Residue swaps in a minibinder against a Bacteroidales sorting domain protein

The starting design was a 76-residue helical minibinder that laid its first and third helices against the strands of its target, a secretion system C-terminal sorting domain-containing protein from a Bacteroidales bacterium. All structures and changes in binding were predicted by computation, and none was checked by experiment.

Target sequence: MQSNSVMVLVLNNTLYVNLGKIIKRGNLIIHDASGKTIFKEQIEETNYEVIKLDQPQGKYWITIDSENDLTKKTFHLK

Starting design: SEEEERLERILEKFQDIIERYVDQGSIDGLKKLLDKVERALSRVSDDEENRGLRELLSFIRRIIKMLIEEFEAAAQ

Co-folded model of the target and the binder:
Amino acid sequence: MQSNSVMVLVLNNTLYVNLGKIIKRGNLIIHDASGKTIFKEQIEETNYEVIKLDQPQGKYWITIDSENDLTKKTFHLK
Amino acid sequence: SEEEERLERILEKFQDIIERYVDQGSIDGLKKLLDKVERALSRVSDDEENRGLRELLSFIRRIIKMLIEEFEAAAQ
């Protein structure tokens, strides 16, 4: 089990993200299936994000890029 | 890992249940689910072996609370 697990829950077009730990400074980036960046946000001093996406059904990636850690996770919009 | 896969499956089950209550507009369903999650949290041991499960349940609790608040605000 990893000590810092990112969890993602999707309800309709809203993405709920638990970052597992407080991220002092980093970027939250979402890509669609073709690799296109559809969302990018700087995050600071947070362990949680709620993101409303206006995007079609399909498979997506979320990337959490912080100073010492890079985490990627897939999710689906229904 | 096996634990990560187990936690992901639990998360998916909660996602499906929450989605059904949200689609129905069932505040009562969400409140009953919140109660179940809070009871489960109180039974989870405060040790490292259960850290993942506690984090998952705490995450779910936060989401359900936010949704209940949104529905109650919209009902005004």

On binder helix 3, F59 lay across target M7, L9, Y16, V17, N18 and Y48. Around it, L56 met target M7, I63 met target L9 and Y16, R62 and M66 leaned on target Y48, and L67 reached target L11. On helix 1, Q15 rested on target L9 and V10 and hydrogen-bonded to the V10 backbone, while binder L11 and I18 covered target L9 and L11, respectively. Binder E8 and E19 formed salt bridges with target K73 and K78. This design was the first running best, and every swap below refers to the binder.

Mutant 1. With I60→M, predicted binding suffered, and the swap was dropped. On helix 3, I60 had only grazed target L9, and the methionine found no lasting partner. The contacts of helix 1 shifted, however: F14 gained target L9, and E19 replaced I18 against target L11. The branched isoleucine may therefore have helped to position the helices.

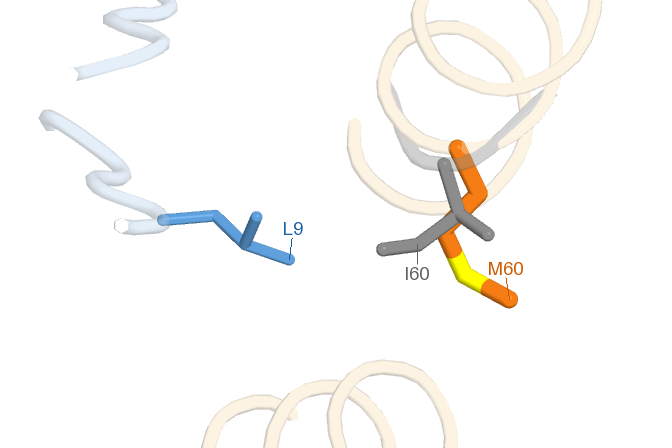
The I60→M swap near target L9, with the old side chain in gray, the new one in orange and the target in blue. Each close-up shows one of several predicted models, with close polar atoms joined by dashes; the text goes by what most predictions agree on, which may be fewer bonds.

Mutant 2. The D23→N mutant was modelled as neither stronger nor weaker than the running best and was not kept. Both side chains merely brushed target loop residue N12 from helix 1, so the negative charge appeared to matter little in this setting.

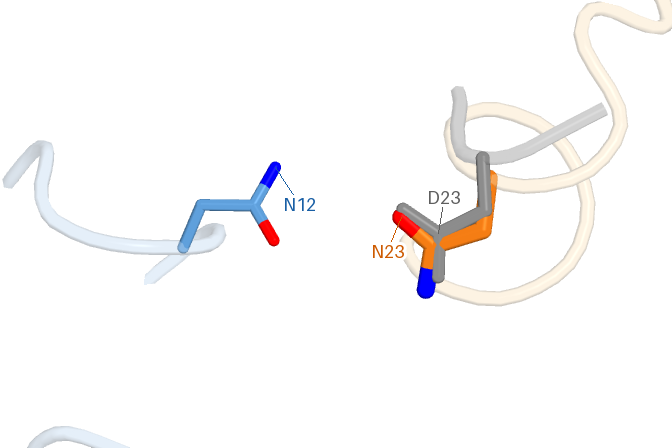
The D23→N swap beside target N12.

Mutant 3. When E3→D + R62→K was introduced, the prediction was no change in binding, and the running best stood. Binder position 3 had no stable contact with the target in either form. Lysine at 62 lay against target Y48 as arginine had, consistent with both offering a long, positively charged side chain to the aromatic ring.

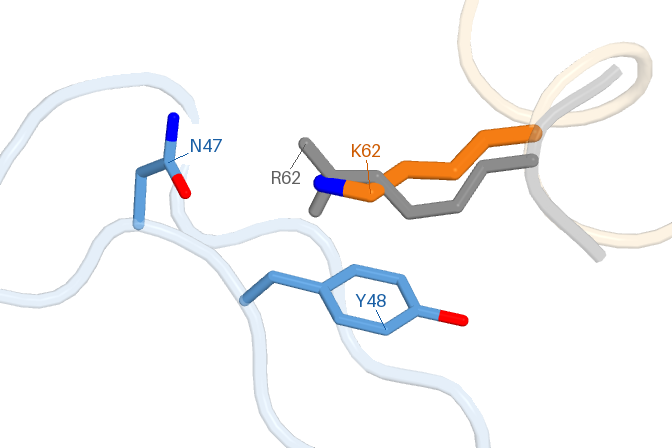
The R62→K swap with target N47 and Y48.

Mutant 4. For E55→R, computed binding was essentially unaffected, and the swap was left behind. The helix 3 glutamate had skimmed target M7, N18 and G20. Arginine settled against target S3, N4 and M7 and hydrogen-bonded to the backbone of S5. The cost of ordering a flexible side chain near the end of the target chain may have offset these added contacts.

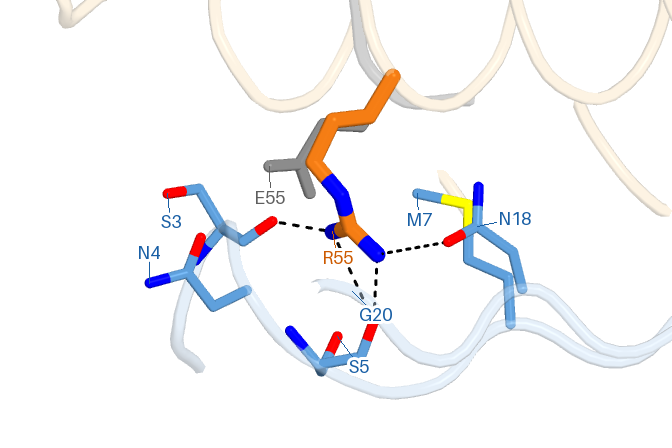
The E55→R swap with target S3, N4, S5, M7, N18 and G20.

Mutant 5. The Q15→F + R51→L mutant was predicted to be a far weaker binder and was discarded. It could not be placed reliably on the target, so its contacts were unknown. Previously, Q15 had bonded to the backbone of target V10, and R51 had rested on target S3. A phenylalanine side chain cannot make that hydrogen bond, which offered one explanation, although the effects of the two swaps were not separated.

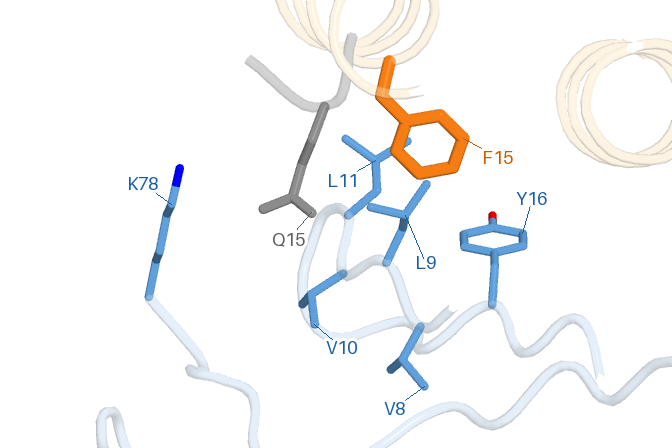
The Q15→F swap with target V8, L9, V10, L11, Y16 and K78.

Mutant 6. When E55→A was introduced, expected binding stayed about the same, as did the running best. Like the glutamate, alanine made only glancing contacts, here with target N4, M7 and N18, while binder L67 slipped off target L11. Position 55 had now accepted acidic, basic and small side chains, suggesting that it contributed little.

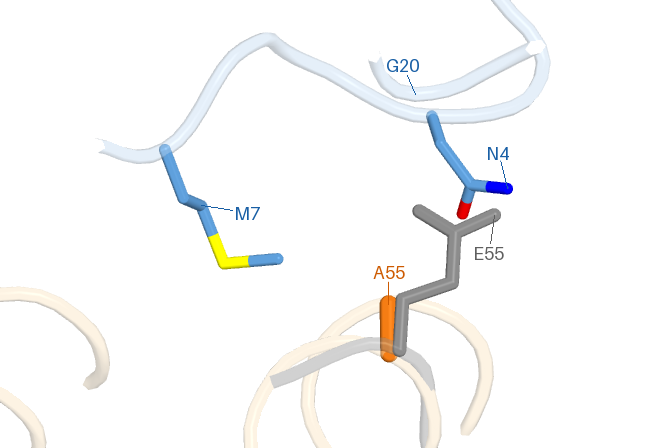
The E55→A swap near target N4, M7 and G20.

Mutant 7. With Q15→Y alone, predicted binding suffered severely, and the swap was rejected. Tyrosine lay on target L9 and L11 but gave up both the contact with V10 and the hydrogen bond to its backbone. Binder I18 also lost target L11. The glutamine amide seemed to satisfy a polar backbone group on this strand in a way that a bulky ring could not, despite the hydrophobic side chains nearby.

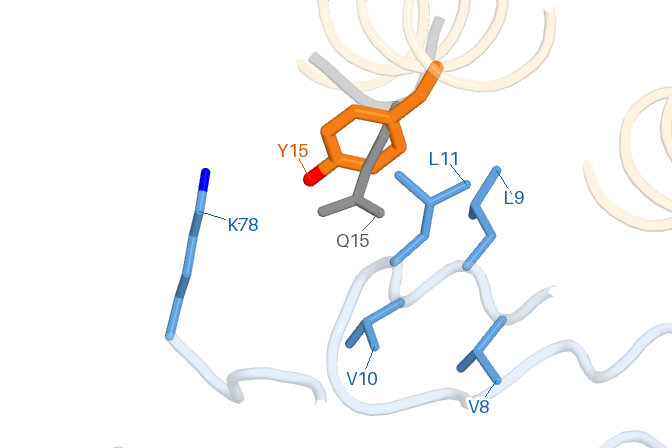
The Q15→Y swap with target V8, L9, V10, L11 and K78.

Mutant 8. The R62→E mutant was computed to be weaker than the running best and was set aside. Glutamate failed to keep the arginine's contact with target Y48, and binder F59 lost target V17. Given the tolerance of lysine, this suggested that the tyrosine ring was better served by a long, positive neighbour than by a shorter, negative one.

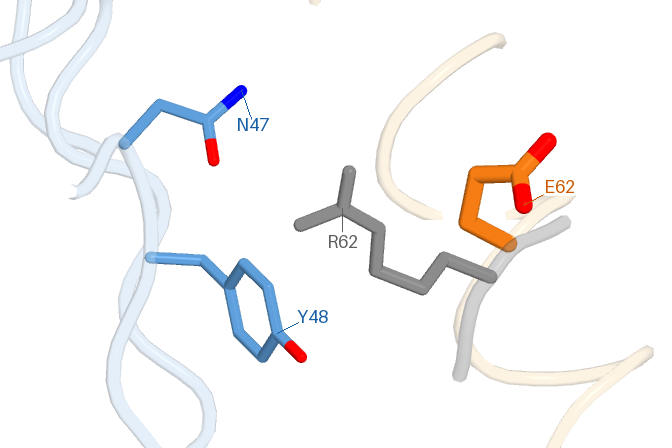
The R62→E swap with target N47 and Y48.

Mutant 9. When G52→D + R62→F was introduced, the prediction was a large impairment, and neither swap was kept. Binder position 52 stayed clear of the target. Phenylalanine at 62 still met target Y48, but binder F59 and M66 both lost that residue, while E19 gained target L11. The new ring may have displaced its neighbours from the tyrosine, though replacing the glycine could also have disturbed helix 3.

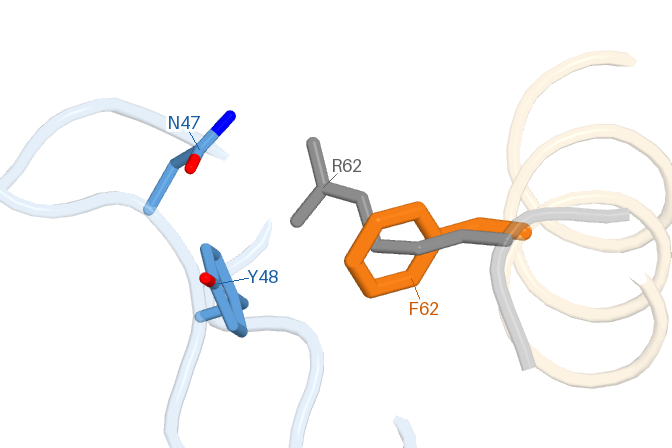
The R62→F swap with target N47 and Y48.

Mutant 10. For E48→I, modelled binding was about the same, and the swap was not retained. This binder loop residue had made only faint contact with target M1, and isoleucine made none that persisted, apparently having no hydrophobic surface within reach.

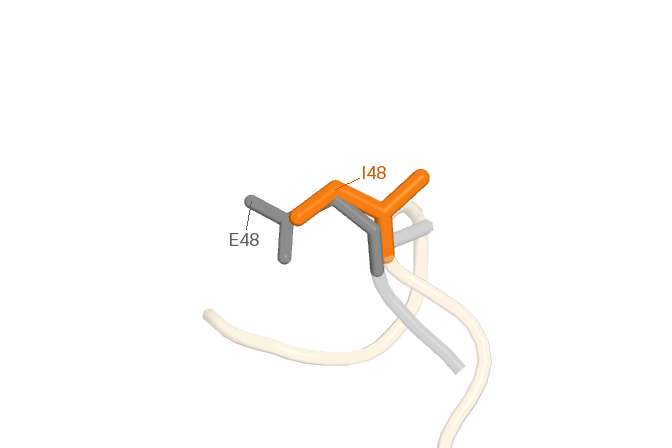
The E48→I swap, with no target residue near enough to be drawn.

Mutant 11. The F59→K + L67→M mutant was predicted to bind much more weakly and was dropped. No dependable arrangement of the complex emerged. Lysine put a charge where F59 had covered the largely hydrophobic patch around target M7, L9 and Y16. That was a plausible cause, but a contribution from replacing L67, which had touched target L11, could not be excluded.

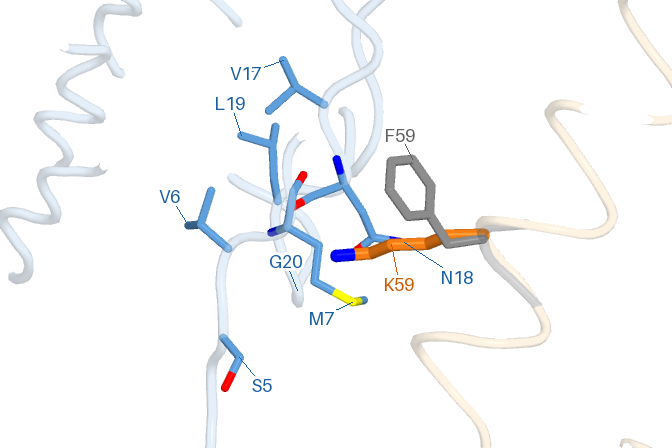
The F59→K swap, overlaid on the earlier design's pose, with target S5, V6, M7, V17, N18, L19 and G20.

Mutant 12. When E19→G was introduced, the prediction was improved binding, and this mutant became the running best. The salt bridge to target K78 disappeared, and glycine only grazed target L11, so the contacts did not explain the gain. Exposed salt bridges often contribute little, and removing the side chain may have let helix 1 sit more comfortably.

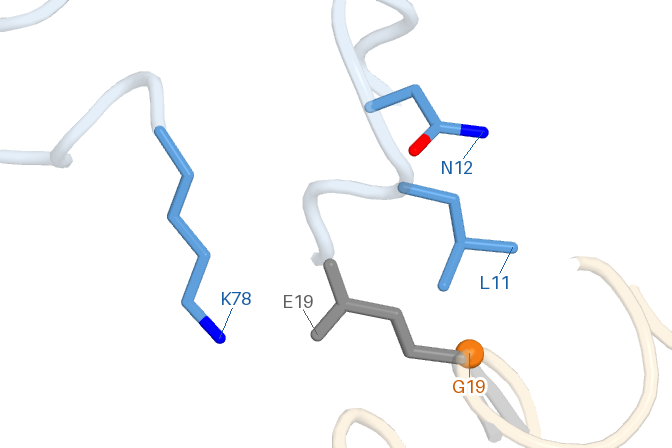
The E19→G swap with target L11, N12 and K78.

Mutant 13. With M66→Q + L67→N added to the G19 design, predicted binding improved, and both swaps joined the running best. Glutamine kept the methionine's contact with target Y48 and added a hydrogen bond to it. Asparagine traded the leucine's contact with target L11 for a hydrogen bond to target Y16. Binder D23 also gained a hydrogen bond to target N12. Amides probably suited this site because tyrosines offer polar groups as well as rings, although neither swap could be credited alone.

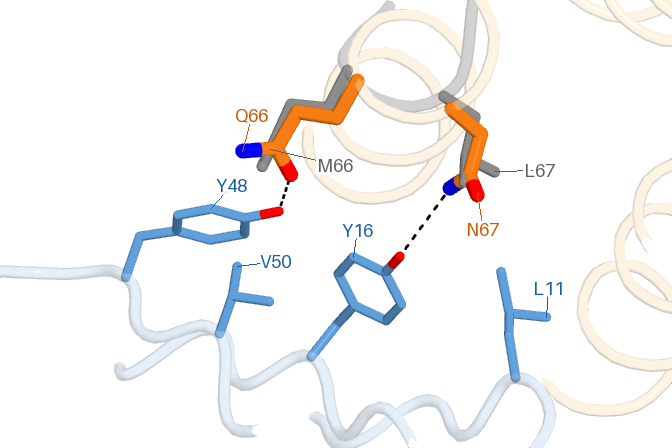
The M66→Q + L67→N swaps with target L11, Y16, Y48 and V50.

Mutant 14. The V22→I + F59→V mutant, built from the new running best, was modelled as far weaker and was discarded. Isoleucine firmed up a marginal contact with target L11, and binder D16 gained a salt bridge to target K78. Valine at 59, however, reached only target N18 out of the broad patch that phenylalanine had covered. That loss was the likelier cause, though it was not tested separately.

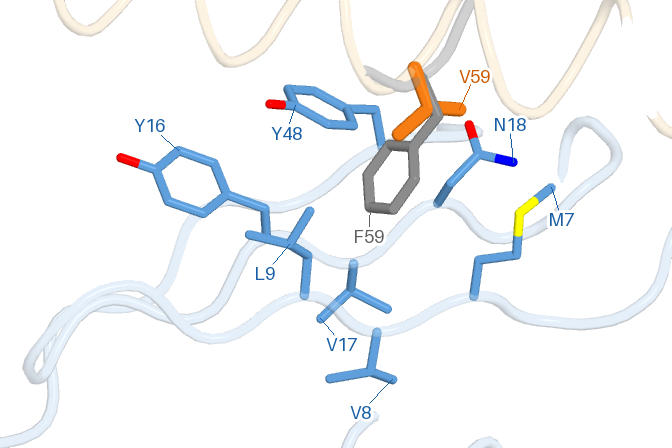
The F59→V swap with target M7, V8, L9, Y16, V17, N18 and Y48.

Mutant 15. When F59→W + I63→Y was introduced, the computed result was a severe impairment, and the running best was retained. The mutant had no trustworthy placement from which to read contacts. F59 and I63 had shared target L9 and Y16 from adjacent helical turns, so enlarging both may have overfilled the space between helix and strands.

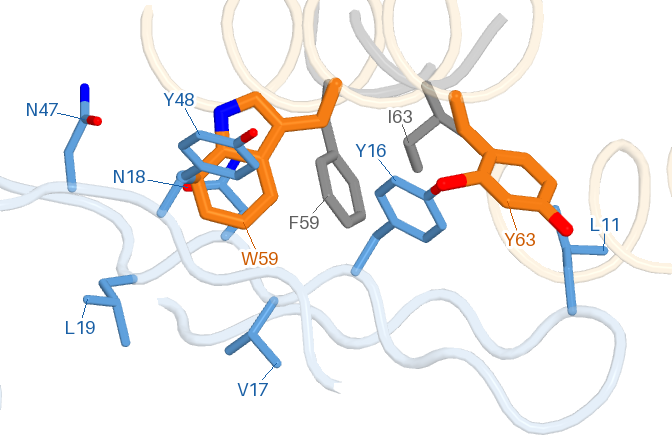
The F59→W + I63→Y swaps with target L11, Y16, V17, N18, L19, N47 and Y48.

Mutant 16. For I18→F, predicted binding fell sharply, and the swap was rejected. Phenylalanine still met target L11, and binder F14 and V22 gained target L9 and L11, respectively. Yet Q15 no longer rested against target V10, nor Q66 against target Y48. The larger ring seemed to shift the binder, creating hydrophobic contacts at the expense of the fit elsewhere.

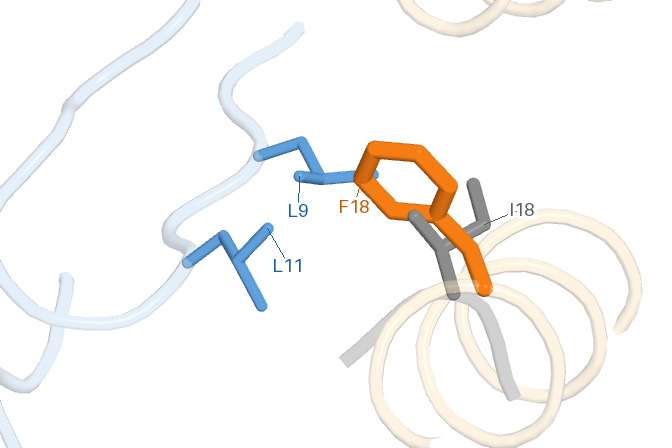
The I18→F swap with target L9 and L11.

The best design overall was mutant 13, carrying E19→G + M66→Q + L67→N. It was predicted to bind better than the starting design, and its interface was modelled with confidence.

Final design: SEEEERLERILEKFQDIIGRYVDQGSIDGLKKLLDKVERALSRVSDDEENRGLRELLSFIRRIIKQNIEEFEAAAQ

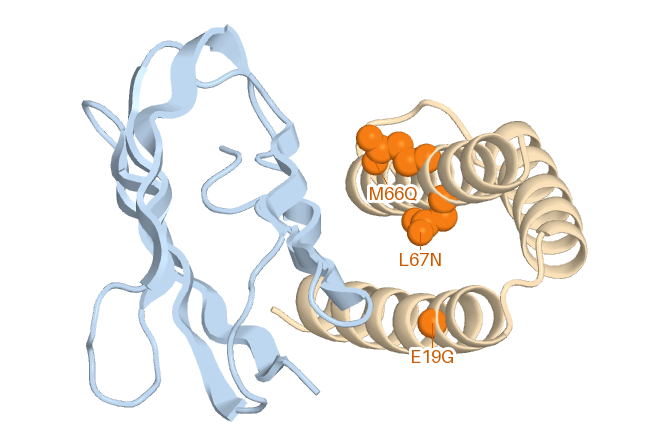
The final complex, with the target in pale blue, the binder in pale orange and the side chains that differ from the start as orange spheres.

Taken together, the predictions favored a closely fitted hydrophobic centre bordered by hydrogen bonds. At the centre, binder F59 spanned the target strands, supported by aliphatic side chains at binder positions 11, 18, 56 and 63. Around it, the preferred residues were glutamine at 15 for the backbone of target V10, arginine or lysine at 62 for target Y48, and the amide pair Q66 and N67 for target Y48 and Y16. Glycine was favored over glutamate at binder position 19, and isoleucine over methionine at 60, whereas the swaps tried at 3, 23, 48 and 55 made little difference. The predictions argued against aromatic rings at binder positions 15 and 18, a negative charge at 62 and, on the evidence of paired swaps only, replacing F59 with a charged, smaller or larger side chain.